# Antibody Fv design against a DUF3592 domain-containing protein

The target is a DUF3592 domain-containing protein from Sphingomonadales.

Target sequence: MMKLSKAWMPAFALAIGAVAAPAVAHHSFAMFDRSEEKTITGVVGKFAWTNPHVMIDMSVKDKQGNSARYRIESASVNILMREGWRVGAIKSGDRITVVYNPLKDGRRGGLLVKVRLADGTVLNG

Starting Fv, numbered sequentially along each chain: VH: QVQLVQSGAEVKKPGSSVKVSCKASGGSFNSYGISWVRQAPGQGLEWMGRIIPSRDRINYAQKFQGRVTITADKSTSTAYMELSSLRSEDTAVYYCARYDVDGSSSDNYFDYWGQGTLVTVSS VL: DIQMTQSPSSVSASVGDRVTITCRASQGIEENLAWYQQTPGKAPKLLIYAASTLYSGVPSRFSGSGSGTDFTLTISSLQPEDFATYYCQQHFYVPFTFGPGTKVDIK

Modelled complex:
Amino acid sequence: MMKLSKAWMPAFALAIGAVAAPAVAHHSFAMFDRSEEKTITGVVGKFAWTNPHVMIDMSVKDKQGNSARYRIESASVNILMREGWRVGAIKSGDRITVVYNPLKDGRRGGLLVKVRLADGTVLNG
Amino acid sequence: QVQLVQSGAEVKKPGSSVKVSCKASGGSFNSYGISWVRQAPGQGLEWMGRIIPSRDRINYAQKFQGRVTITADKSTSTAYMELSSLRSEDTAVYYCARYDVDGSSSDNYFDYWGQGTLVTVSS
Amino acid sequence: DIQMTQSPSSVSASVGDRVTITCRASQGIEENLAWYQQTPGKAPKLLIYAASTLYSGVPSRFSGSGSGTDFTLTISSLQPEDFATYYCQQHFYVPFTFGPGTKVDIK
């Protein structure tokens, strides 16, 4: 990327239009459909409280009773703490409801918008 | 048998504060969530906030954020709601209501209510 | 916050009538809906929780149904003690908002 085919190829600022990705494990929102919100309720398998993105892995039953795994990406630890999250806010085995922006490619998961804990508490992403 | 007994009626001036108590008996206070709900004369029910003492969880309705403080004393099985900067529109009956945090799923419904405390705010 | 609405706001009915009250949530709450009865001067009493689960000691003439956003309370044969105001309440998301109430009056 650091190639200079267009004046300063904007470093992966997808806001300019047609673009791109690199350095690695990326933080680009381009893979999420930010115009759509979906809601799932299920049981947390793993809550990864780590940088650069806090991650929620959860199991969700479909209408036929089959379990499907979802991977929900969130912000960094520092950002979530400023939003009121604390370590241990979500634990393995918790039943939660998640609102998320889905992945454009149809994989199960997306970008966290908010989570509801079993006691009704809402944490914003 | 679970019972919730609230403190008595109060008459307050605008700009002052009121603190209403709610003493629980029966059951285990550690299994209680306590909500505060008010009802102005001739009006409906309005949820103000809640405390879950065993989890150190407190939430307030946005309308009351900054004016309401909800606390609990486990040693006396008593919850408190304090509302500050009182105005005439705060005249209402204030209820405490509990739900069982160790109960069934979606355990945030109110199975026991206090008798209500009338707070009148007048100049 | 989830807005709750109820319909009708009031109904006049006679003993023995079937009364149906509806409640609507502005967002999906699954089955997390409670119904309360309140007579003048008294605290509300729980009738139904989880949309359709009858609370202990509540007469079987009360029933609830619905999920998602649309819910119904039915009193199959109205009794004299049922003249009261009925409130729905969502118990899924904080703040746990109430509907505006439905007054059931004697005709």
């Amino acid at each position: 990327m650091m190639k200079l085919s267009k004046a300063w190829m904007p470093a992966f600022a997808l806001a300019i239009g047609a673009v791109a990705a690199p350095a690695v494990a990326h933080h680009s929102f381009a893979m999420f459909d930010r115009s759509e919100e979906k809601t799932i309720t299920g049981v947390v398998g793993k809550f990864a409280w780590t940088n650069p993105h806090v991650m929620i892995d959860m199991s969700v039953k479909d209408k036929q009773g089959n379990s499907a795994r979802y991977r929900i990406e969130s912000a960094s630890v520092n950002i979530l703490m400023r939003e009121g999250w604390r370590v241990g806010a979500i634990k393995s085995g918790d039943r939660i409801t998640v609102v998320y922006n889905p992945l454009k490619d149809g994989r199960r998961g997306g970008l966290l918008v908010k989570v509801r804990l079993a006691d009704g508490t809402v944490l914003n992403g | 048998q679970v019972q919730l007994v609230q403190s008595g009626a109060e008459v307050k001036k605008p700009g002052s504060s009121v603190k209403v108590s709610c003493k629980a008996s029966g059951g285990s206070f550690n299994s209680y969530g306590i909500s505060w709900v008010r009802q102005a004369p001739g009006q409906g029910l309005e949820w103000m906030g809640r405390i879950i003492p065993s989890r150190d969880r407190i939430n307030y309705a946005q309308k009351f954020q900054g004016r309401v403080t909800i606390t609990a004393d486990k040693s006396t099985s008593t919850a408190y709601m304090e509302l500050s900067s009182l105005r005439s529109e705060d005249t209402a009956v204030y209820y405490c209501a509990r739900y069982d945090v160790d109960g069934s799923s979606s355990d945030n419904y109110f199975d026991y209510w206090g008798q209500g405390t009338l707070v009148t705010v007048s100049s | 916050d989830i807005q709750m609405t109820q319909s009708p706001s009031s109904v006049s009915a006679s003993v023995g009538d079937r009364v149906t009250i509806t409640c609507r949530a502005s967002q999906g709450i699954e089955e997390n809906l409670a119904w309360y009865q309140q007579t003048p001067g008294k605290a509300p009493k729980l009738l139904i929780y989880a949309a359709s689960t009858l609370y202990s000691g509540v007469p079987s003439r009360f029933s609830g149904s619905g999920s998602g956003t649309d819910f119904t309370l039915t009193i199959s044969s109205l009794q004299p003690e049922d003249f009261a105001t009925y409130y729905c309440q969502q118990h899924f998301y904080v703040p746990f908002t109430f509907g505006p109430g439905t007054k059931v009056d004697i005709k």

All structures and binding outcomes here are computed predictions, with no experimental measurements behind them.

Round 1. The starting Fv is the first template, and it receives heavy R55→G and R57→N. Both arginines sit in CDR-H2 and form salt bridges with D119, in a loop of the target. The variant is predicted to bind far more loosely than the template, which is kept. No reliable binding pose emerges. Neither glycine nor asparagine is charged, so lost attraction to the aspartate is a likely cause.

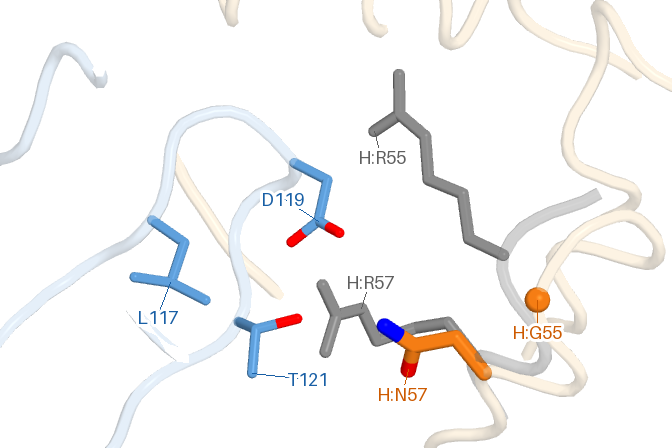
Heavy R55→G and R57→N overlaid on the template's pose near target L117, D119 and T121, with old side chains in gray, new ones in orange and target residues in blue. Here and below, any dashes link polar atoms that lie close in one sampled model; some don't hold up in repeat predictions, and the text doesn't count them.

Round 2. Heavy R55→S and R57→I replace the same partners of target D119 with a small hydroxyl side chain and a branched hydrocarbon. Following these mutations, the modelled complex shows severely impaired binding, and the template stays. The model cannot place the variant with confidence. Serine can donate a hydrogen bond to a carboxylate, but it probably lacks the reach and charge to stand in for arginine.

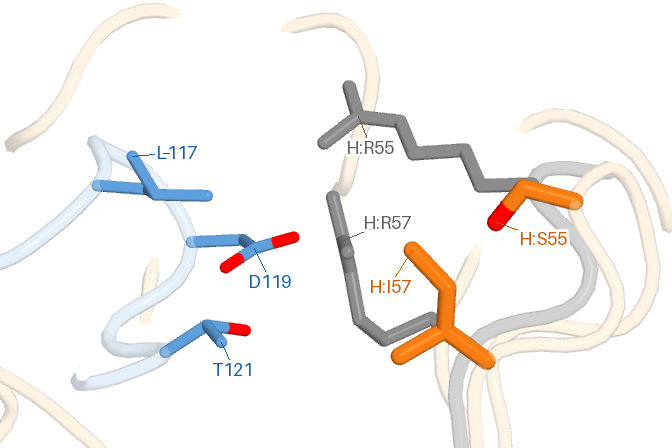
Heavy R55→S and R57→I on the template's pose, beside target L117, D119 and T121.

Round 3. Heavy R55→S now comes with heavy R57→Y, again replacing the salt bridges these positions make with target D119. The predicted consequence is greatly weakened binding, so neither is adopted. The new contacts are uncertain. Tyrosine is long and can donate a hydrogen bond, yet it is neutral. The first three rounds together suggest that positive charge matters here, without showing which arginine matters more.

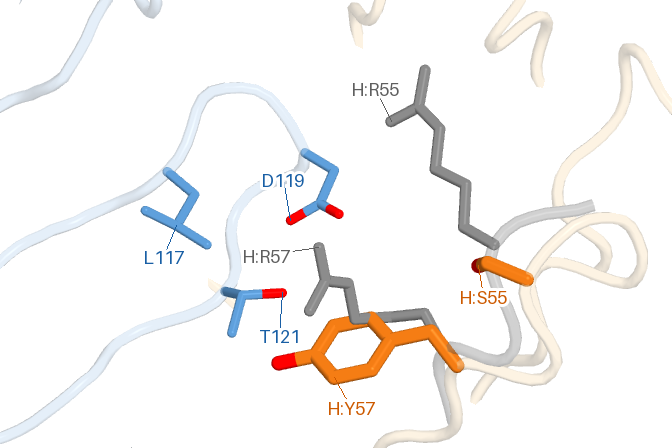
Heavy R55→S and R57→Y superimposed on the template's pose, with target L117, D119 and T121.

Round 4. The mutations are light E30→M in CDR-L1 and light F96→L in CDR-L3. The glutamate hydrogen-bonds to target T41, and the phenylalanine rests against target G120. Binding is expected to be much looser than with the template, and both are dropped. The variant has no dependable pose. Glycine leaves its backbone exposed, and a flat ring may cover that surface better than leucine does, although methionine also gives up the glutamate's polar contact.

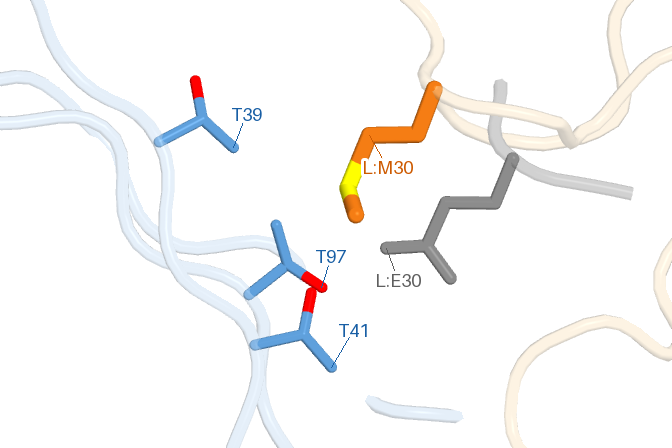
Light E30→M with target T39, T41 and T97.

Round 5. Heavy I52→L changes a CDR-H2 residue that lies against target D119, while light E30→W changes the hydrogen-bond partner of target T41. With this pair, the complex shows sharply impaired binding in the prediction, and the template is unchanged. How the variant would sit is unresolved. Leucine's different branching could disturb the fit among the heavy arginines, or tryptophan could be too bulky for its place; the round cannot separate these possibilities.

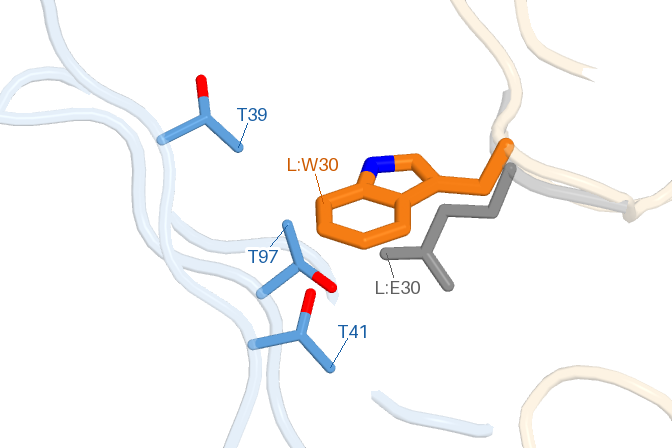
Light E30→W beside target T39, T41 and T97.

Round 6. Heavy R57→I is paired with light F92→Y in CDR-L3. The arginine forms a salt bridge with target D119. The phenylalanine leans on target T97 and R116 and makes a backbone hydrogen bond to the latter. The computed result is much weaker binding, and the pair is set aside. No trustworthy contacts are available. Losing the arginine is the likelier cause, since earlier variants without it fare similarly and tyrosine adds only a hydroxyl.

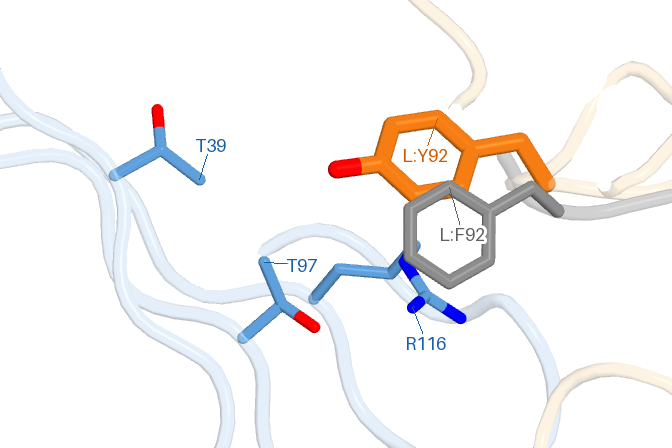
Light F92→Y with target T39, T97 and R116.

Round 7. This round combines heavy R55→H with light V94→S. The arginine pairs with target D119, while the CDR-L3 valine packs against target G120 and shares a backbone-to-backbone hydrogen bond with it. The prediction flags the variant as far looser, so the template stands. Its placement on the target is uncertain. Histidine is shorter than arginine and mostly uncharged at neutral pH. Serine could keep the backbone bond but offers less nonpolar surface, so either mutation may contribute.

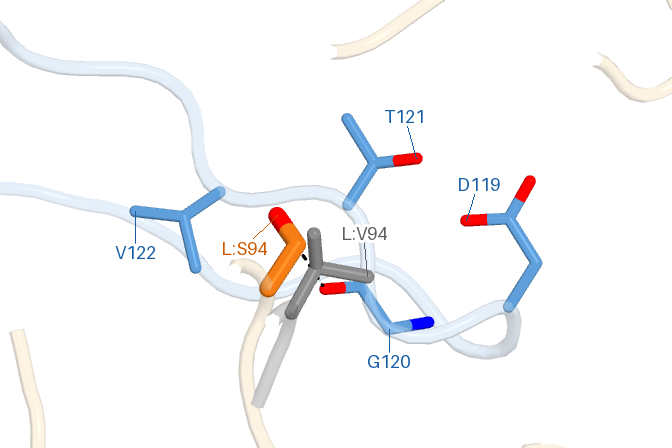
Light V94→S near target D119, G120, T121 and V122.

Round 8. The mutations are heavy R50→Y and light F96→T. Heavy R50, in CDR-H2, forms a salt bridge with target D119 and hydrogen-bonds to that residue's backbone and to target T121. Light F96 covers target G120. After these mutations, modelled binding is heavily impaired, and neither carries forward. No convincing pose is found. Tyrosine probably cannot reproduce the arginine's charged network, and threonine, like leucine in round 4, removes the ring at light position 96.

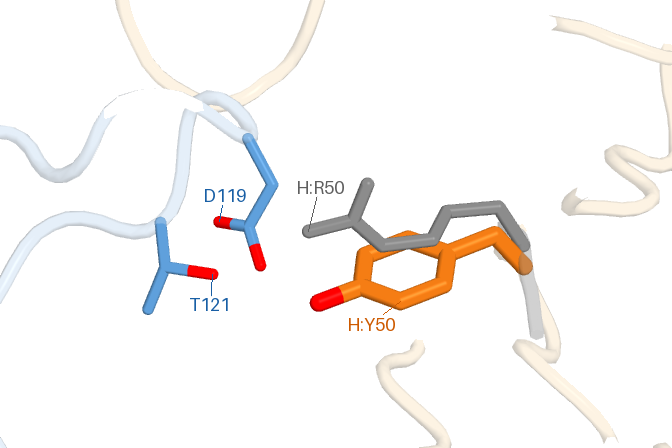
Heavy R50→Y laid onto the template's pose, with target D119 and T121.

Round 9. Heavy N59→I alters a CDR-H2 residue that only grazes target T121, and light Y93→W alters a CDR-L3 residue that packs against target R116. The expected consequence is a large loss of binding, and the template is retained. With no reliable pose, contacts cannot explain the result. The larger indole may crowd the target strand, or isoleucine may suit its polar surroundings poorly.

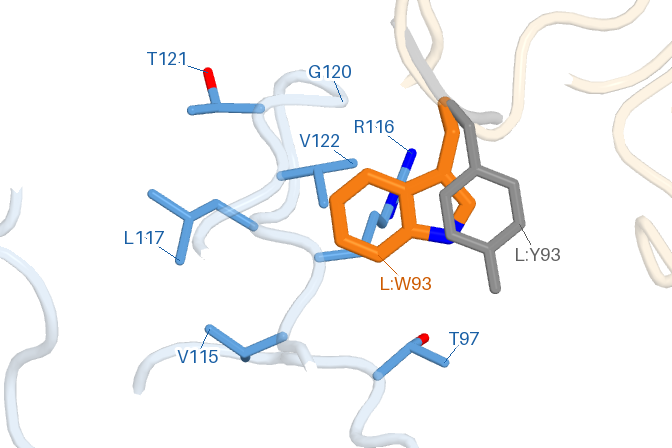
Light Y93→W on the template's pose, among target residues including T97, R116, G120 and V122.

Round 10. Heavy R50→Y and light Y93→W are tried together, replacing the arginine that holds target D119 and T121 and the tyrosine that lies on target R116. The variant is predicted to be far looser than the template and is discarded. Its binding geometry is again undetermined. Each mutation has now appeared in two unfavorable pairs, which casts suspicion on both, but neither has been tested alone.

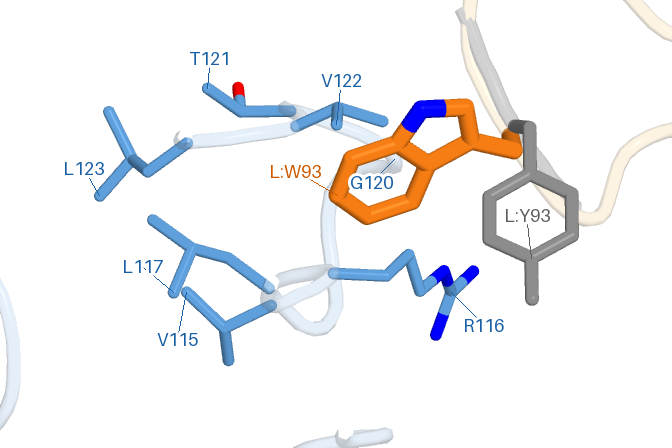
Light Y93→W overlaid on the template's pose, near target residues including V115, R116, V122 and L123.

Round 11. Heavy R57→S and light E30→S put serines in place of a salt bridge to target D119 and a hydrogen bond to target T41, respectively. Following the two mutations, the computed complex shows strongly impaired binding, and the starting Fv remains the template. The model offers no firm pose. Every variant lacking heavy R57 has fared badly whatever accompanies it, which points toward the lost salt bridge.

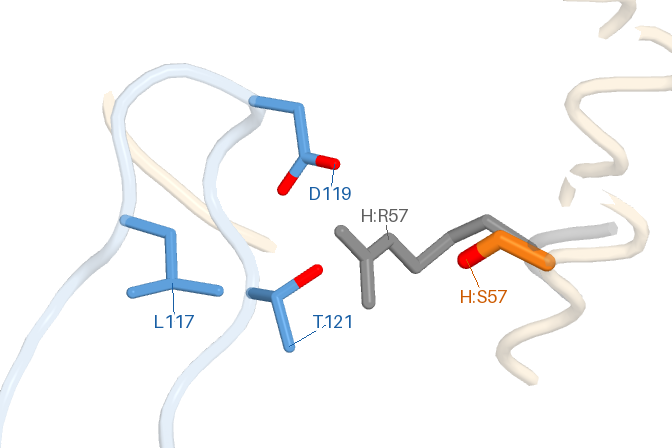
Heavy R57→S placed on the template's pose, with target L117, D119 and T121.

Round 12. Heavy G103→S in CDR-H3 comes with light Y93→Q. The glycine has no stable contact with the target, and the tyrosine packs against target R116. The predicted consequence is greatly strengthened binding, and this variant becomes the template. Heavy S103 makes a backbone-to-backbone hydrogen bond with R95, on a target strand. Light Q93 keeps the contact with target R116 and also reaches target G120 and V122. Serine is less flexible than glycine and may steady the loop for backbone pairing, while slim, pliable glutamine may fit where tyrosine and tryptophan fit less well. The gain belongs to the pair.

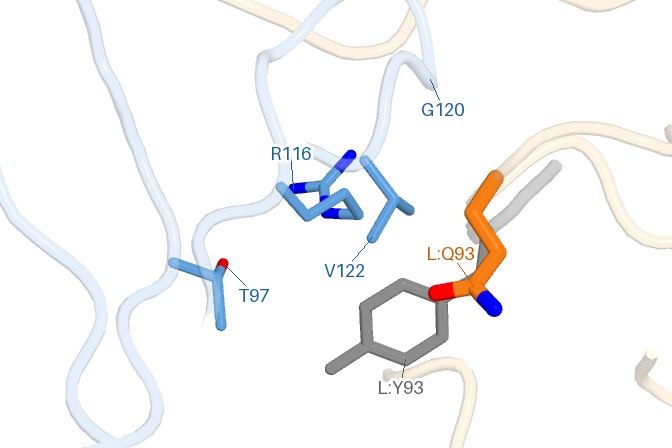
Light Y93→Q with target T97, R116, G120 and V122.

Round 13. The new template receives heavy Y99→G and S104→G, both in CDR-H3. The tyrosine only brushes target D119, and the serine lightly touches target G93, R95 and A118. Binding is predicted to be looser, so the round 12 template stays. Heavy G99 has no steady contact, and heavy G104 still skims target R95 and A118. Elsewhere, hydrogen bonds disappear between heavy S103 and target R95, heavy S106 and the target A118 backbone, and light E30 and target T41. In exchange, heavy R50 packs against target D119, heavy R57 bonds to the target A89 backbone, and heavy N59 bonds to target T121. The glycines plausibly loosen CDR-H3 at a cost these gains do not repay.

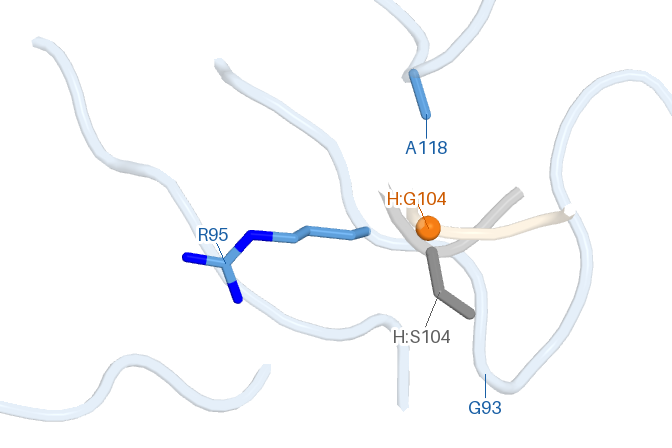
Heavy S104→G beside target G93, R95 and A118.

Round 14. Heavy S104→T is combined with light F92→Y. In the template, the serine grazes target G93, R95 and A118, while the phenylalanine packs against target R116 and makes a backbone hydrogen bond to it. With these mutations, the modelled complex shows improved binding, and both enter the template. The new residues keep the same contacts, and the bond from light E30 to target T41 is lost, so contacts do not explain the gain. Branched threonine might stiffen CDR-H3 where glycine would relax it. Light Y92 is acceptable in this setting, which supports attributing the round 6 loss to heavy R57→I.

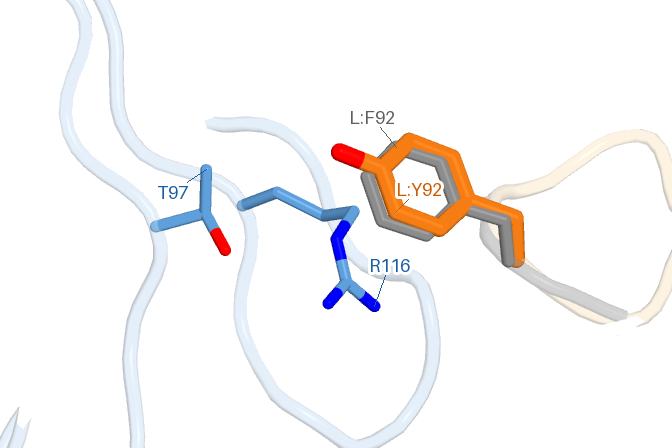
Light F92→Y with target T97 and R116.

Round 15. Heavy D100→Y and D102→S replace two CDR-H3 aspartates. The first has no stable target contact, and the second makes only glancing contact with target A118 and D119. The computed consequence is strengthened binding, and the variant becomes the template. Heavy Y100 still lacks a steady contact, heavy S102 grazes the same residues, and heavy S103 loses a hydrogen bond to target D94. No new contact accounts for the result. Removing negative charge may ease repulsion from target D119, though the two mutations cannot be judged separately.

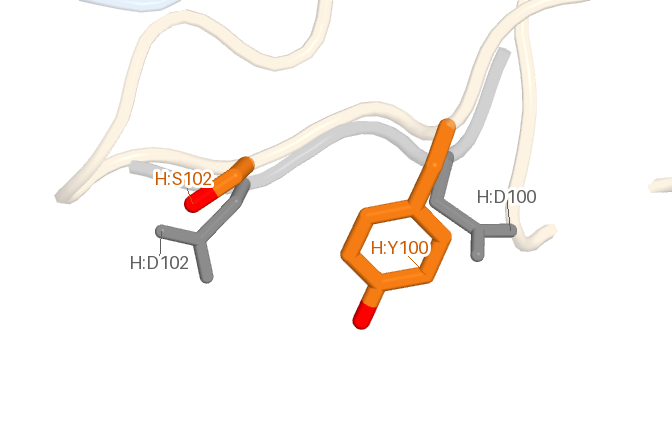
Heavy D100→Y and D102→S, with no target residue near enough to be drawn.

The best design overall is the round 15 variant, which has a confidently modelled interface and is predicted to bind far better than the starting Fv. It carries heavy D100→Y, D102→S, G103→S and S104→T, with light F92→Y and Y93→Q.

Final Fv: VH: QVQLVQSGAEVKKPGSSVKVSCKASGGSFNSYGISWVRQAPGQGLEWMGRIIPSRDRINYAQKFQGRVTITADKSTSTAYMELSSLRSEDTAVYYCARYYVSSTSSDNYFDYWGQGTLVTVSS VL: DIQMTQSPSSVSASVGDRVTITCRASQGIEENLAWYQQTPGKAPKLLIYAASTLYSGVPSRFSGSGSGTDFTLTISSLQPEDFATYYCQQHYQVPFTFGPGTKVDIK

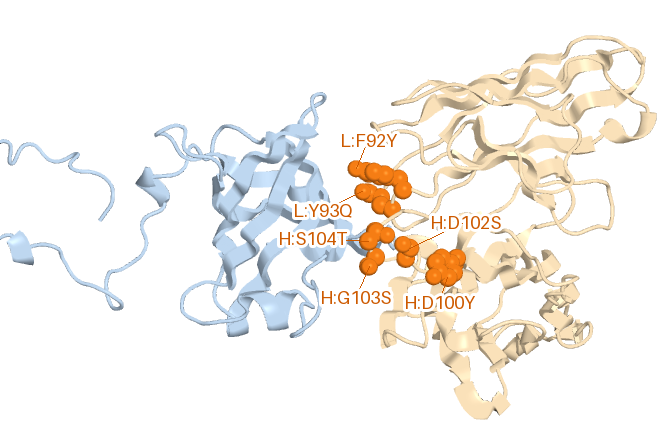
The whole final complex, with the target in pale blue, the Fv in pale orange and side chains that differ from the start as orange spheres.

The predictions favor a binder that surrounds target D119 with positive charge. Heavy R50, R55 and R57 supply the salt bridges, while heavy I52 and N108 pack against the same aspartate. Along target R116 to V122, the favored CDR-L3 has an aromatic ring at light 92, a slender polar glutamine at light 93, and nonpolar light V94 and F96 against target G120. In CDR-H3, small polar residues make the hydrogen bonds: heavy S103 to the target R95 backbone, heavy S106 to target R116, and heavy S106 and N108 to the target A118 backbone. The bond from light E30 to target T41 appears dispensable.

Because mutations always come in pairs, advice on any single position is an inference. With that limit, the predictions favor neutral residues over aspartates at heavy 100 and 102, and threonine at heavy 104. They weigh against replacing the CDR-H2 arginines, adding glycines to CDR-H3, placing tryptophan at light 93 or removing the ring at light 96.